Side-chain swaps in a minibinder against a DNA polymerase V subunit

The target was the autoproteolytic subunit of translesion error-prone DNA polymerase V from Chitinophaga, or possibly one domain of it.

Target sequence: MEALKWSEPNMTLPYFDTSIAAGLPSPAFDNEQETIDLSRIIPTDARNTFIVRVKGDSMSEAHIPDGCLAVVDRSIRPSTGDIIVGTLNGEFTIKRLVKAGRNWVLHPENPFHKPVMITDDADFQVWGIVTAVIVDMRK

Starting binder sequence: SERERAFRFFIAVLRYGERISEDPEHRRQVRELLEEVLRLRRAGRLSPAEMRELYRRVLRLMRIVFREHDRRLAAQ

Folding the sequences together gives this model.
Amino acid sequence: MEALKWSEPNMTLPYFDTSIAAGLPSPAFDNEQETIDLSRIIPTDARNTFIVRVKGDSMSEAHIPDGCLAVVDRSIRPSTGDIIVGTLNGEFTIKRLVKAGRNWVLHPENPFHKPVMITDDADFQVWGIVTAVIVDMRK
Amino acid sequence: SERERAFRFFIAVLRYGERISEDPEHRRQVRELLEEVLRLRRAGRLSPAEMRELYRRVLRLMRIVFREHDRRLAAQ
Repeated sequence: MEALKWSEPNMTLPYFDTSIAAGLPSPAFDNEQETIDLSRIIPTDARNTFIVRVKGDSMSEAHIPDGCLAVVDRSIRPSTGDIIVGTLNGEFTIKRLVKAGRNWVLHPENPFHKPVMITDDADFQVWGIVTAVIVDMRK
Repeated sequence: SERERAFRFFIAVLRYGERISEDPEHRRQVRELLEEVLRLRRAGRLSPAEMRELYRRVLRLMRIVFREHDRRLAAQ
């Protein structure tokens, strides 16, 4: 039997735990480095996952700046506290979904933007939950 | 251009709708609208009002597709 060959995942990267306490002897590193498989952090089922570009600054205090990419997962049922992408009266929005009494509120994460209450007659549709963002630090 | 970005958006969303639809009628409707979007893109003559109406049609169809998808996910 030939030695097992990995189909090397193109999403696996070396992981260095930089929180290791000082004082470990250098020769104590006799194991292989740990890795992280990025496909386990970002959902990989393309039927349930898509990407949107964020426009505007209404979520800036949630670390979702204008121009970033948001990873959207449809397999998660929306609940209070989730950041959602959806449409409200024909306009796309990204906001925190918050339960306030009987009503849902779309809450911005920027004090210069106002919350919006979802009324029974609003044309509101959740497209999915934001699970991660990607900010290109080089531009 | 803004026009070209809108068409790319419509095409991407409708292809996603086709991928996730399991109801044959919904799949057919998505394919028909996608074909219409492609024809309109080639034709090159849409007013801003016609573009807004096309946008509404896409969102309305995707509401149907997403409601079916949501029900299916909830039943699992």

All structures and binding effects reported here were computed, not measured.

The first mutant changed binder tyrosine 16 to phenylalanine, arginine 63 to lysine and arginine 72 to alanine. The predicted verdict was an equivalent binder. Phe16 still lay against target Arg47, Phe50 and Arg74 but lacked tyrosine's hydrogen bond to the Arg47 backbone. Lys63 kept the salt bridge to target Asp123 while losing Gln125, and position 72 made no lasting contact either way. The lost interactions appeared dispensable, but the starting sequence remained the working design.

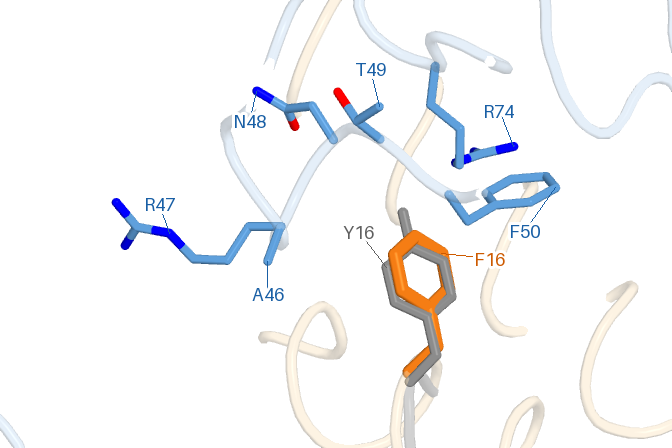
Tyrosine 16 to phenylalanine near target Arg47, Phe50 and Arg74, with the old side chain gray, the new one orange and target residues blue. These views use one predicted model apiece and draw its polar contacts as dashes; the description keeps to bonds found in a majority of the models.

Next came glutamate 22 to phenylalanine, leucine 59 to glutamate and phenylalanine 66 to threonine. These swaps greatly hurt predicted binding, and no reliable complex emerged. Leu59 had nestled against target Thr87, Gly90, Phe92 and Trp127, and Phe66 against target Arg74 and Trp127, whereas binder Glu22 was peripheral. A charge and a small polar group probably suited this partly aromatic surface poorly.

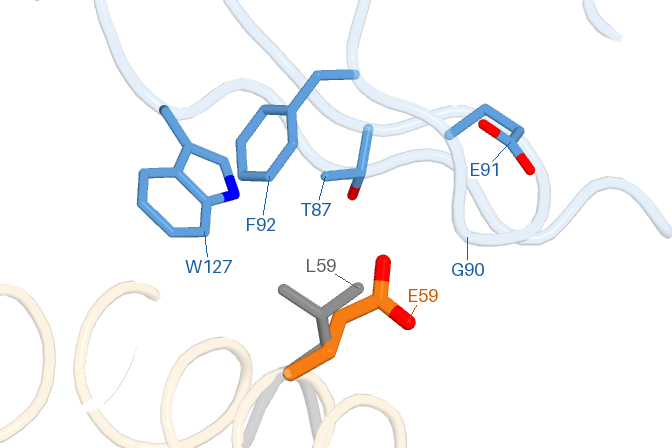
Leucine 59 to glutamate, superimposed on the earlier pose, near target Thr87, Phe92 and Trp127.

Versus the working design, a mutant with tyrosine 16 to histidine, leucine 59 to threonine and leucine 73 to glutamate was predicted to bind far more weakly. It could not be placed with confidence. All three swaps made packing residues more polar, including Leu73 beside target Ser75, so lost hydrophobic contact was a plausible cause.

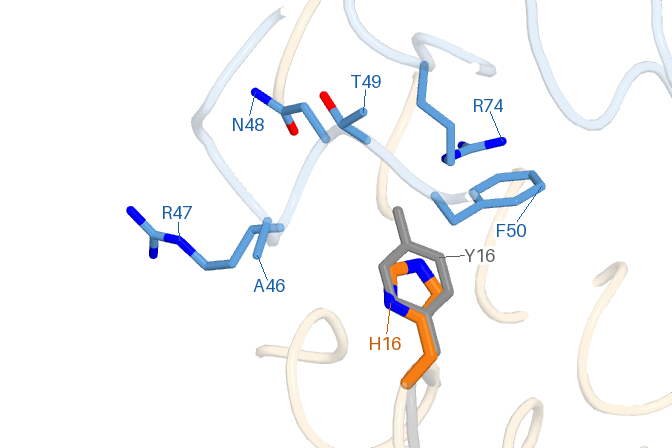
Tyrosine 16 to histidine, superimposed on the earlier pose, near target Arg47, Phe50 and Arg74.

For tyrosine 16 to phenylalanine, tyrosine 55 to lysine and arginine 63 to lysine, the computed verdict was an improved binder. Lys55 retained tyrosine's hydrogen bond to the target Gly90 backbone and traded packing against target Phe92 for a salt bridge with neighboring Glu91. Phe16 and Lys63 behaved as in the first mutant, suggesting that the new charge pair supplied the gain. All three swaps entered the working design.

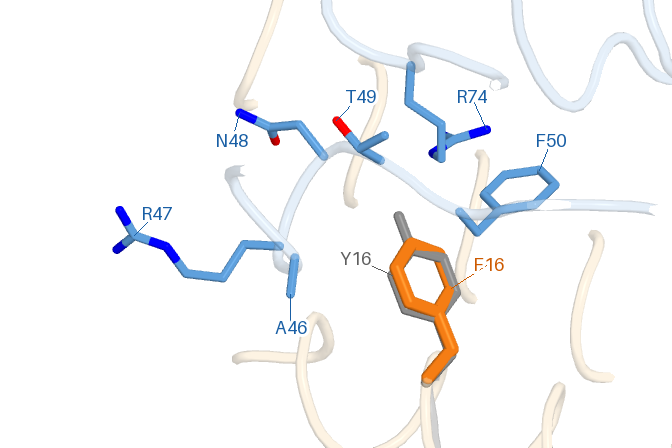
Tyrosine 16 to phenylalanine beside target Arg47, Phe50 and Arg74.

Another mutant combined phenylalanine 16 to isoleucine, leucine 59 to glutamine and lysine 63 to arginine. It severely hurt modelled binding and left the pose uncertain. Arg63 had previously paired with target Asp123, so the likelier causes were removal of the ring beside target Phe50 and a polar amide facing target Phe92 and Trp127.

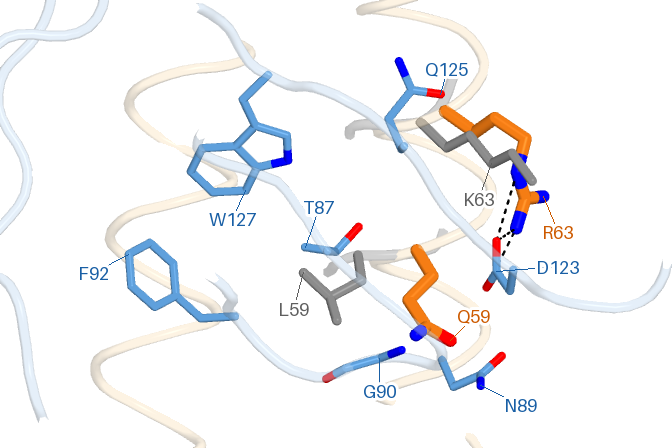
Leucine 59 to glutamine and lysine 63 to arginine near target Phe92, Asp123 and Trp127.

Relative to the working design, arginine 19 to valine, lysine 63 to glutamate and phenylalanine 66 to alanine gave a much weaker predicted binder, with no dependable pose. Arg19 had hydrogen-bonded to the target Ala46 backbone. Losing that bond, facing target Asp123 with a like charge and uncovering target Trp127 could each have contributed.

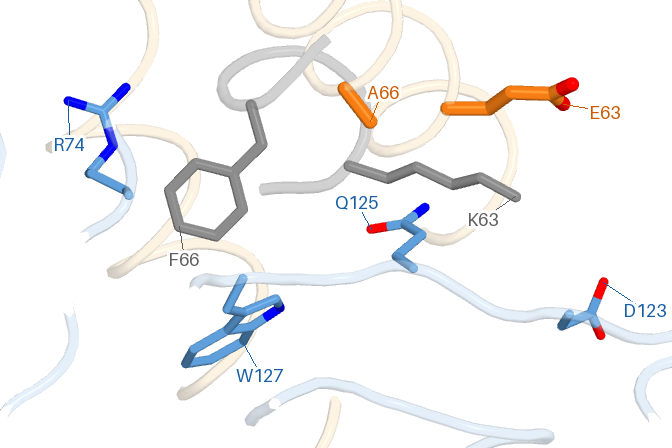
Phenylalanine 66 to alanine and lysine 63 to glutamate near target Arg74, Asp123 and Trp127.

The prediction for valine 13 to glutamine, arginine 19 to histidine and aspartate 70 to glutamate was a greatly impaired binder. Gln13 still touched target Trp127, and His19 bonded to the target backbone at Ala46 and Arg47, but Glu70 lacked aspartate's salt bridge to target Arg74. The binder shifted, its Phe9 gaining contacts while its Phe16 left target Arg47 and Arg74 and its Ile20 left Arg47. The losses apparently outweighed the gains.

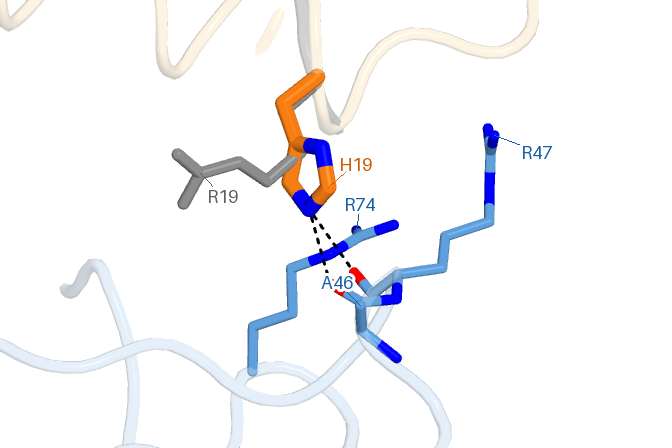
Arginine 19 to histidine near target Ala46 and Arg47, with the old binder superimposed on the new pose.

Lysine 55 to serine, phenylalanine 66 to methionine and leucine 73 to proline were examined next. They sharply reduced predicted binding, and the complex could not be modelled reliably. Serine could not form the salt bridge to target Glu91, and methionine offered no ring to target Trp127. Proline may also have distorted the binder's third helix where it had met target Arg74 and Ser75.

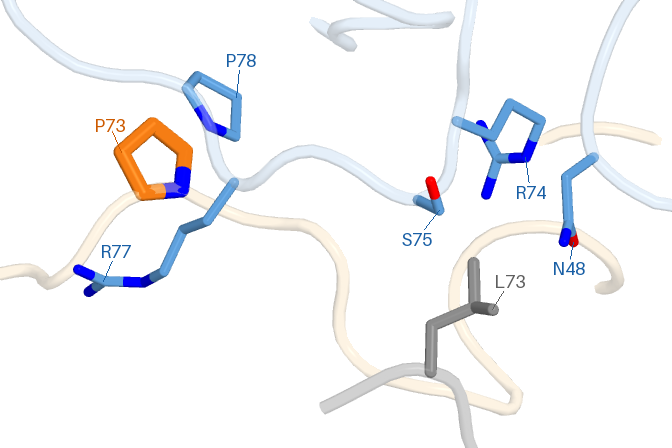
Leucine 73 to proline, superimposed on the earlier pose, near target Arg74, Ser75 and Pro78.

Compared with the working design, the mutant with phenylalanine 10 to tyrosine, valine 13 to methionine and phenylalanine 66 to glutamine was expected to bind far less well. Its placement was uncertain. Binder Phe10 had made no persistent contact, whereas Val13 and Phe66 had both rested on target Trp127, so disturbed packing there was the likelier explanation.

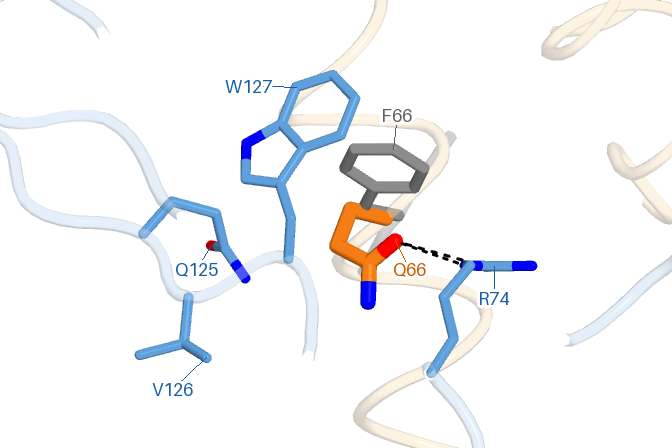
Phenylalanine 66 to glutamine near target Arg74, Gln125 and Trp127.

For glutamate 2 to arginine, phenylalanine 9 to glutamine and lysine 55 to tyrosine, the modelled verdict was a severely impaired binder. Position 2 stayed clear of the target, and Gln9 lost phenylalanine's contact with target Phe92. Tyr55 kept the bond to target Gly90 and packed against it and Phe92, but gave up the Glu91 salt bridge. New contacts between binder Lys63 and target Gln125 evidently did not compensate.

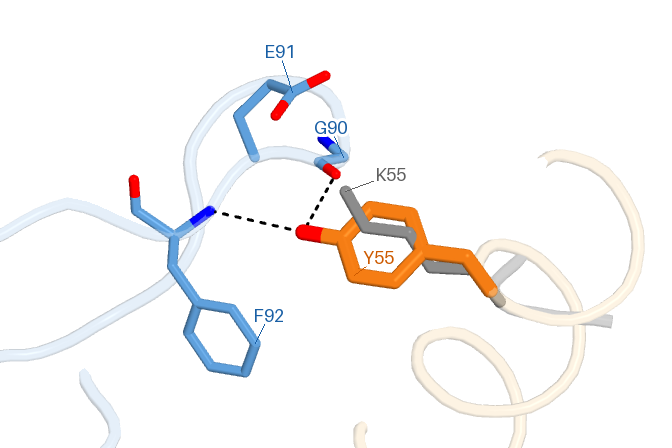
Lysine 55 to tyrosine near target Gly90, Glu91 and Phe92.

A further mutant carried phenylalanine 66 to isoleucine, histidine 69 to glutamine and aspartate 70 to arginine. It greatly hurt computed binding. All three original residues had engaged target Arg74, whereas Ile66 lay against target Gln125 and Trp127, Gln69 only grazed Arg74, and Arg70 bonded to the target Val126 backbone. Despite some new contacts elsewhere, the looser hold on Arg74 may have explained the decline.

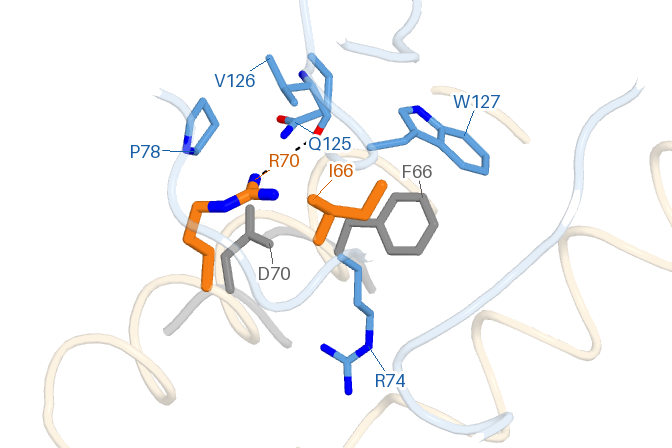
Phenylalanine 66 to isoleucine and aspartate 70 to arginine near target Arg74, Val126 and Trp127.

Against the working design, phenylalanine 16 to asparagine, isoleucine 20 to methionine and leucine 59 to methionine yielded a far weaker predicted binder that lacked a trustworthy pose. Asparagine probably could not replace the ring against target Arg47, Phe50 and Arg74. The methionines preserved hydrophobic character at sites facing target Arg47 and Trp127, and their separate effects remained unknown.

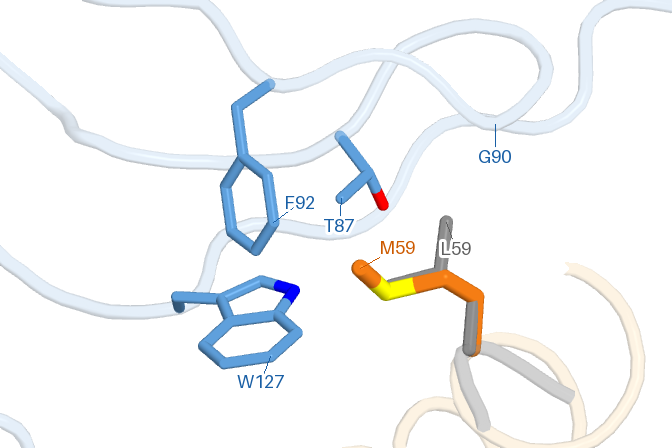
Leucine 59 to methionine near target Thr87, Gly90, Phe92 and Trp127.

The predicted verdict on histidine 69 to glutamine, aspartate 70 to asparagine and arginine 72 to alanine was an improved binder. In a shifted pose, Gln69 hydrogen-bonded to the target backbone at Arg74 and Ile76, whereas histidine had engaged only Arg74. Asn70 exchanged the Arg74 salt bridge for hydrogen bonds to target Gln125 and the backbone of Phe124 and Val126. Ala72 now touched target Arg77 and Pro78, and binder Met62 reached target Trp127. Neutral amides, which both donate and accept hydrogen bonds, seemed suited to this exposed backbone. Gln69 and Ala72 had each appeared earlier in mutants showing no gain, pointing to Asn70 or the combination. All three swaps joined the working design.

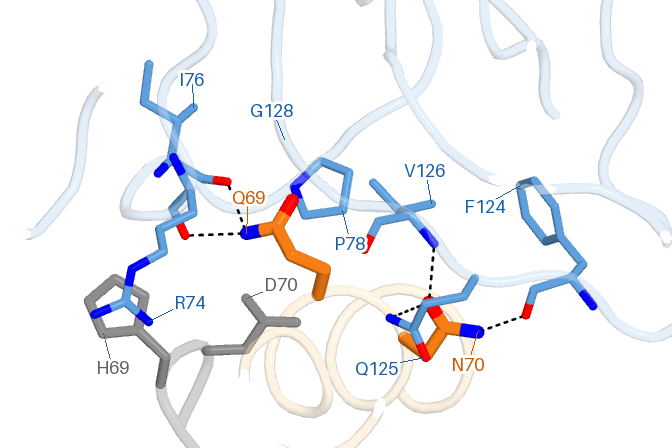
Histidine 69 to glutamine and aspartate 70 to asparagine near target Arg74, Ile76, Phe124 and Val126, with the old binder superimposed on the new pose.

Phenylalanine 9 to glutamine, alanine 43 to glutamate and serine 47 to threonine followed. They left predicted binding about the same and were not retained. Binder positions 43 and 47 lay outside the interface, and Gln9 again lost contact with target Phe92. This tolerance suggested that the earlier Gln9 mutant had suffered mainly from losing Lys55, although the working design had since changed.

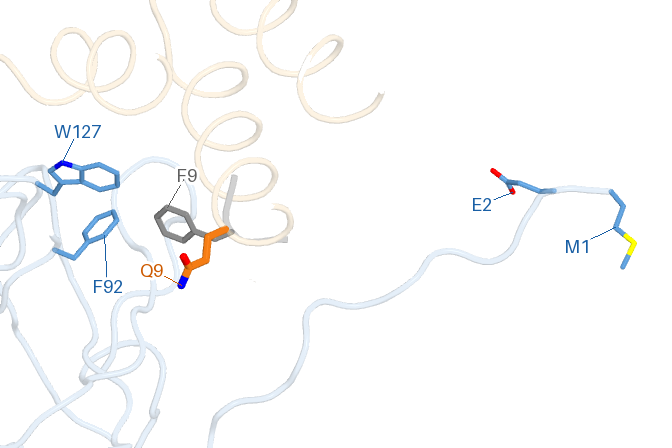
Phenylalanine 9 to glutamine near target Phe92 and Trp127.

Versus the working design, the mutant with phenylalanine 16 to valine, phenylalanine 66 to tyrosine and asparagine 70 to glycine was computed to be much the weaker binder. No convincing pose was found. Valine removed a ring beside target Phe50, and glycine removed the amide facing target Phe124 to Val126. Tyrosine's hydroxyl may also have fitted poorly among target Phe50, Arg74, Gln125 and Trp127.

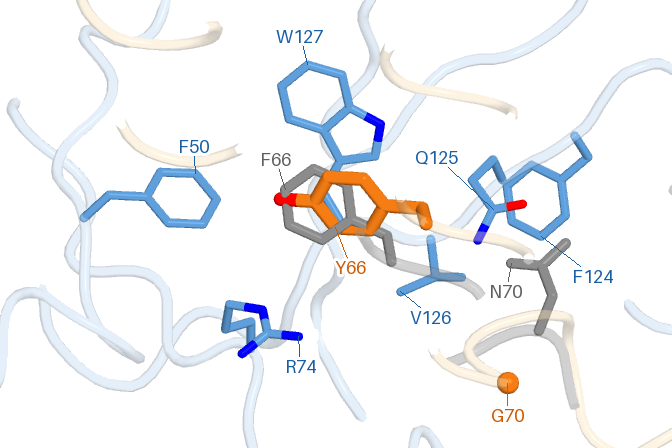
Phenylalanine 66 to tyrosine and asparagine 70 to glycine near target Phe50, Gln125 and Trp127.

For phenylalanine 9 to valine, arginine 67 to isoleucine and leucine 73 to isoleucine, the prediction was a greatly impaired binder without a settled pose. Leu73 had lain against target Pro78 and Trp104, while Arg67 had only brushed target Gln125 and binder Phe9 had seemed replaceable. These contacts did not readily explain so large a loss, though three beta-branched residues may have destabilized the helices.

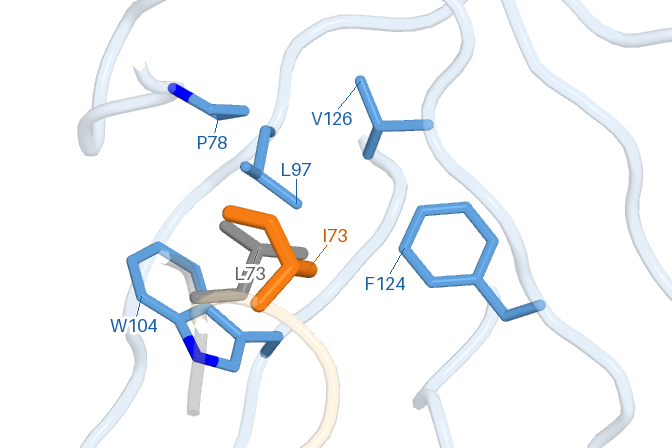
Leucine 73 to isoleucine near target Pro78, Leu97 and Trp104.

The best design carried Phe16, Lys55, Lys63, Gln69, Asn70 and Ala72. It was predicted to bind far better than the starting sequence, with a confidently modelled interface.

Final binder sequence: SERERAFRFFIAVLRFGERISEDPEHRRQVRELLEEVLRLRRAGRLSPAEMRELKRRVLRLMKIVFREQNRALAAQ

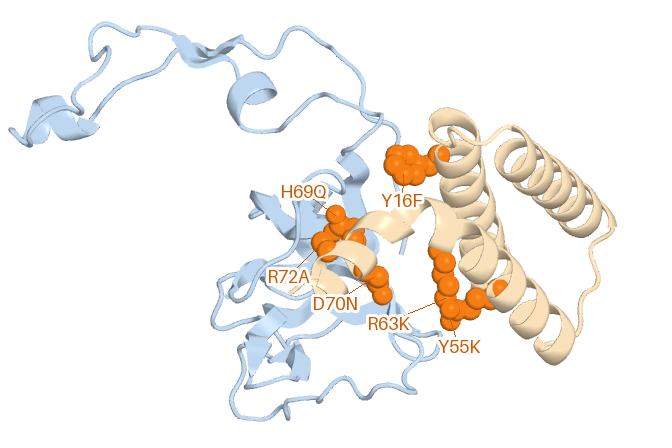
The final complex, with the target pale blue, the binder pale orange and side chains that differ from the start as orange spheres.

Overall, the predictions favored a hydrophobic center, with binder Val13, Leu59, Met62 and Phe66 around target Trp127, and an aromatic ring at binder position 16 against target Arg47, Phe50 and Arg74. They favored positive charges at binder positions 55 and 63, opposite target Glu91 and Asp123. Toward the end of the third helix, they preferred neutral amides at 69 and 70 bonding to the target backbone, together with Ala72 and Leu73 beside target Pro78.

The swaps to avoid were polar residues at binder position 59, replacement of Phe66, smaller side chains at 16, removal of Lys55, an acid at 63 and replacement of Leu73. Each occurred only in mutants with much weaker predicted binding, though always alongside other swaps, so their individual costs remained inferences.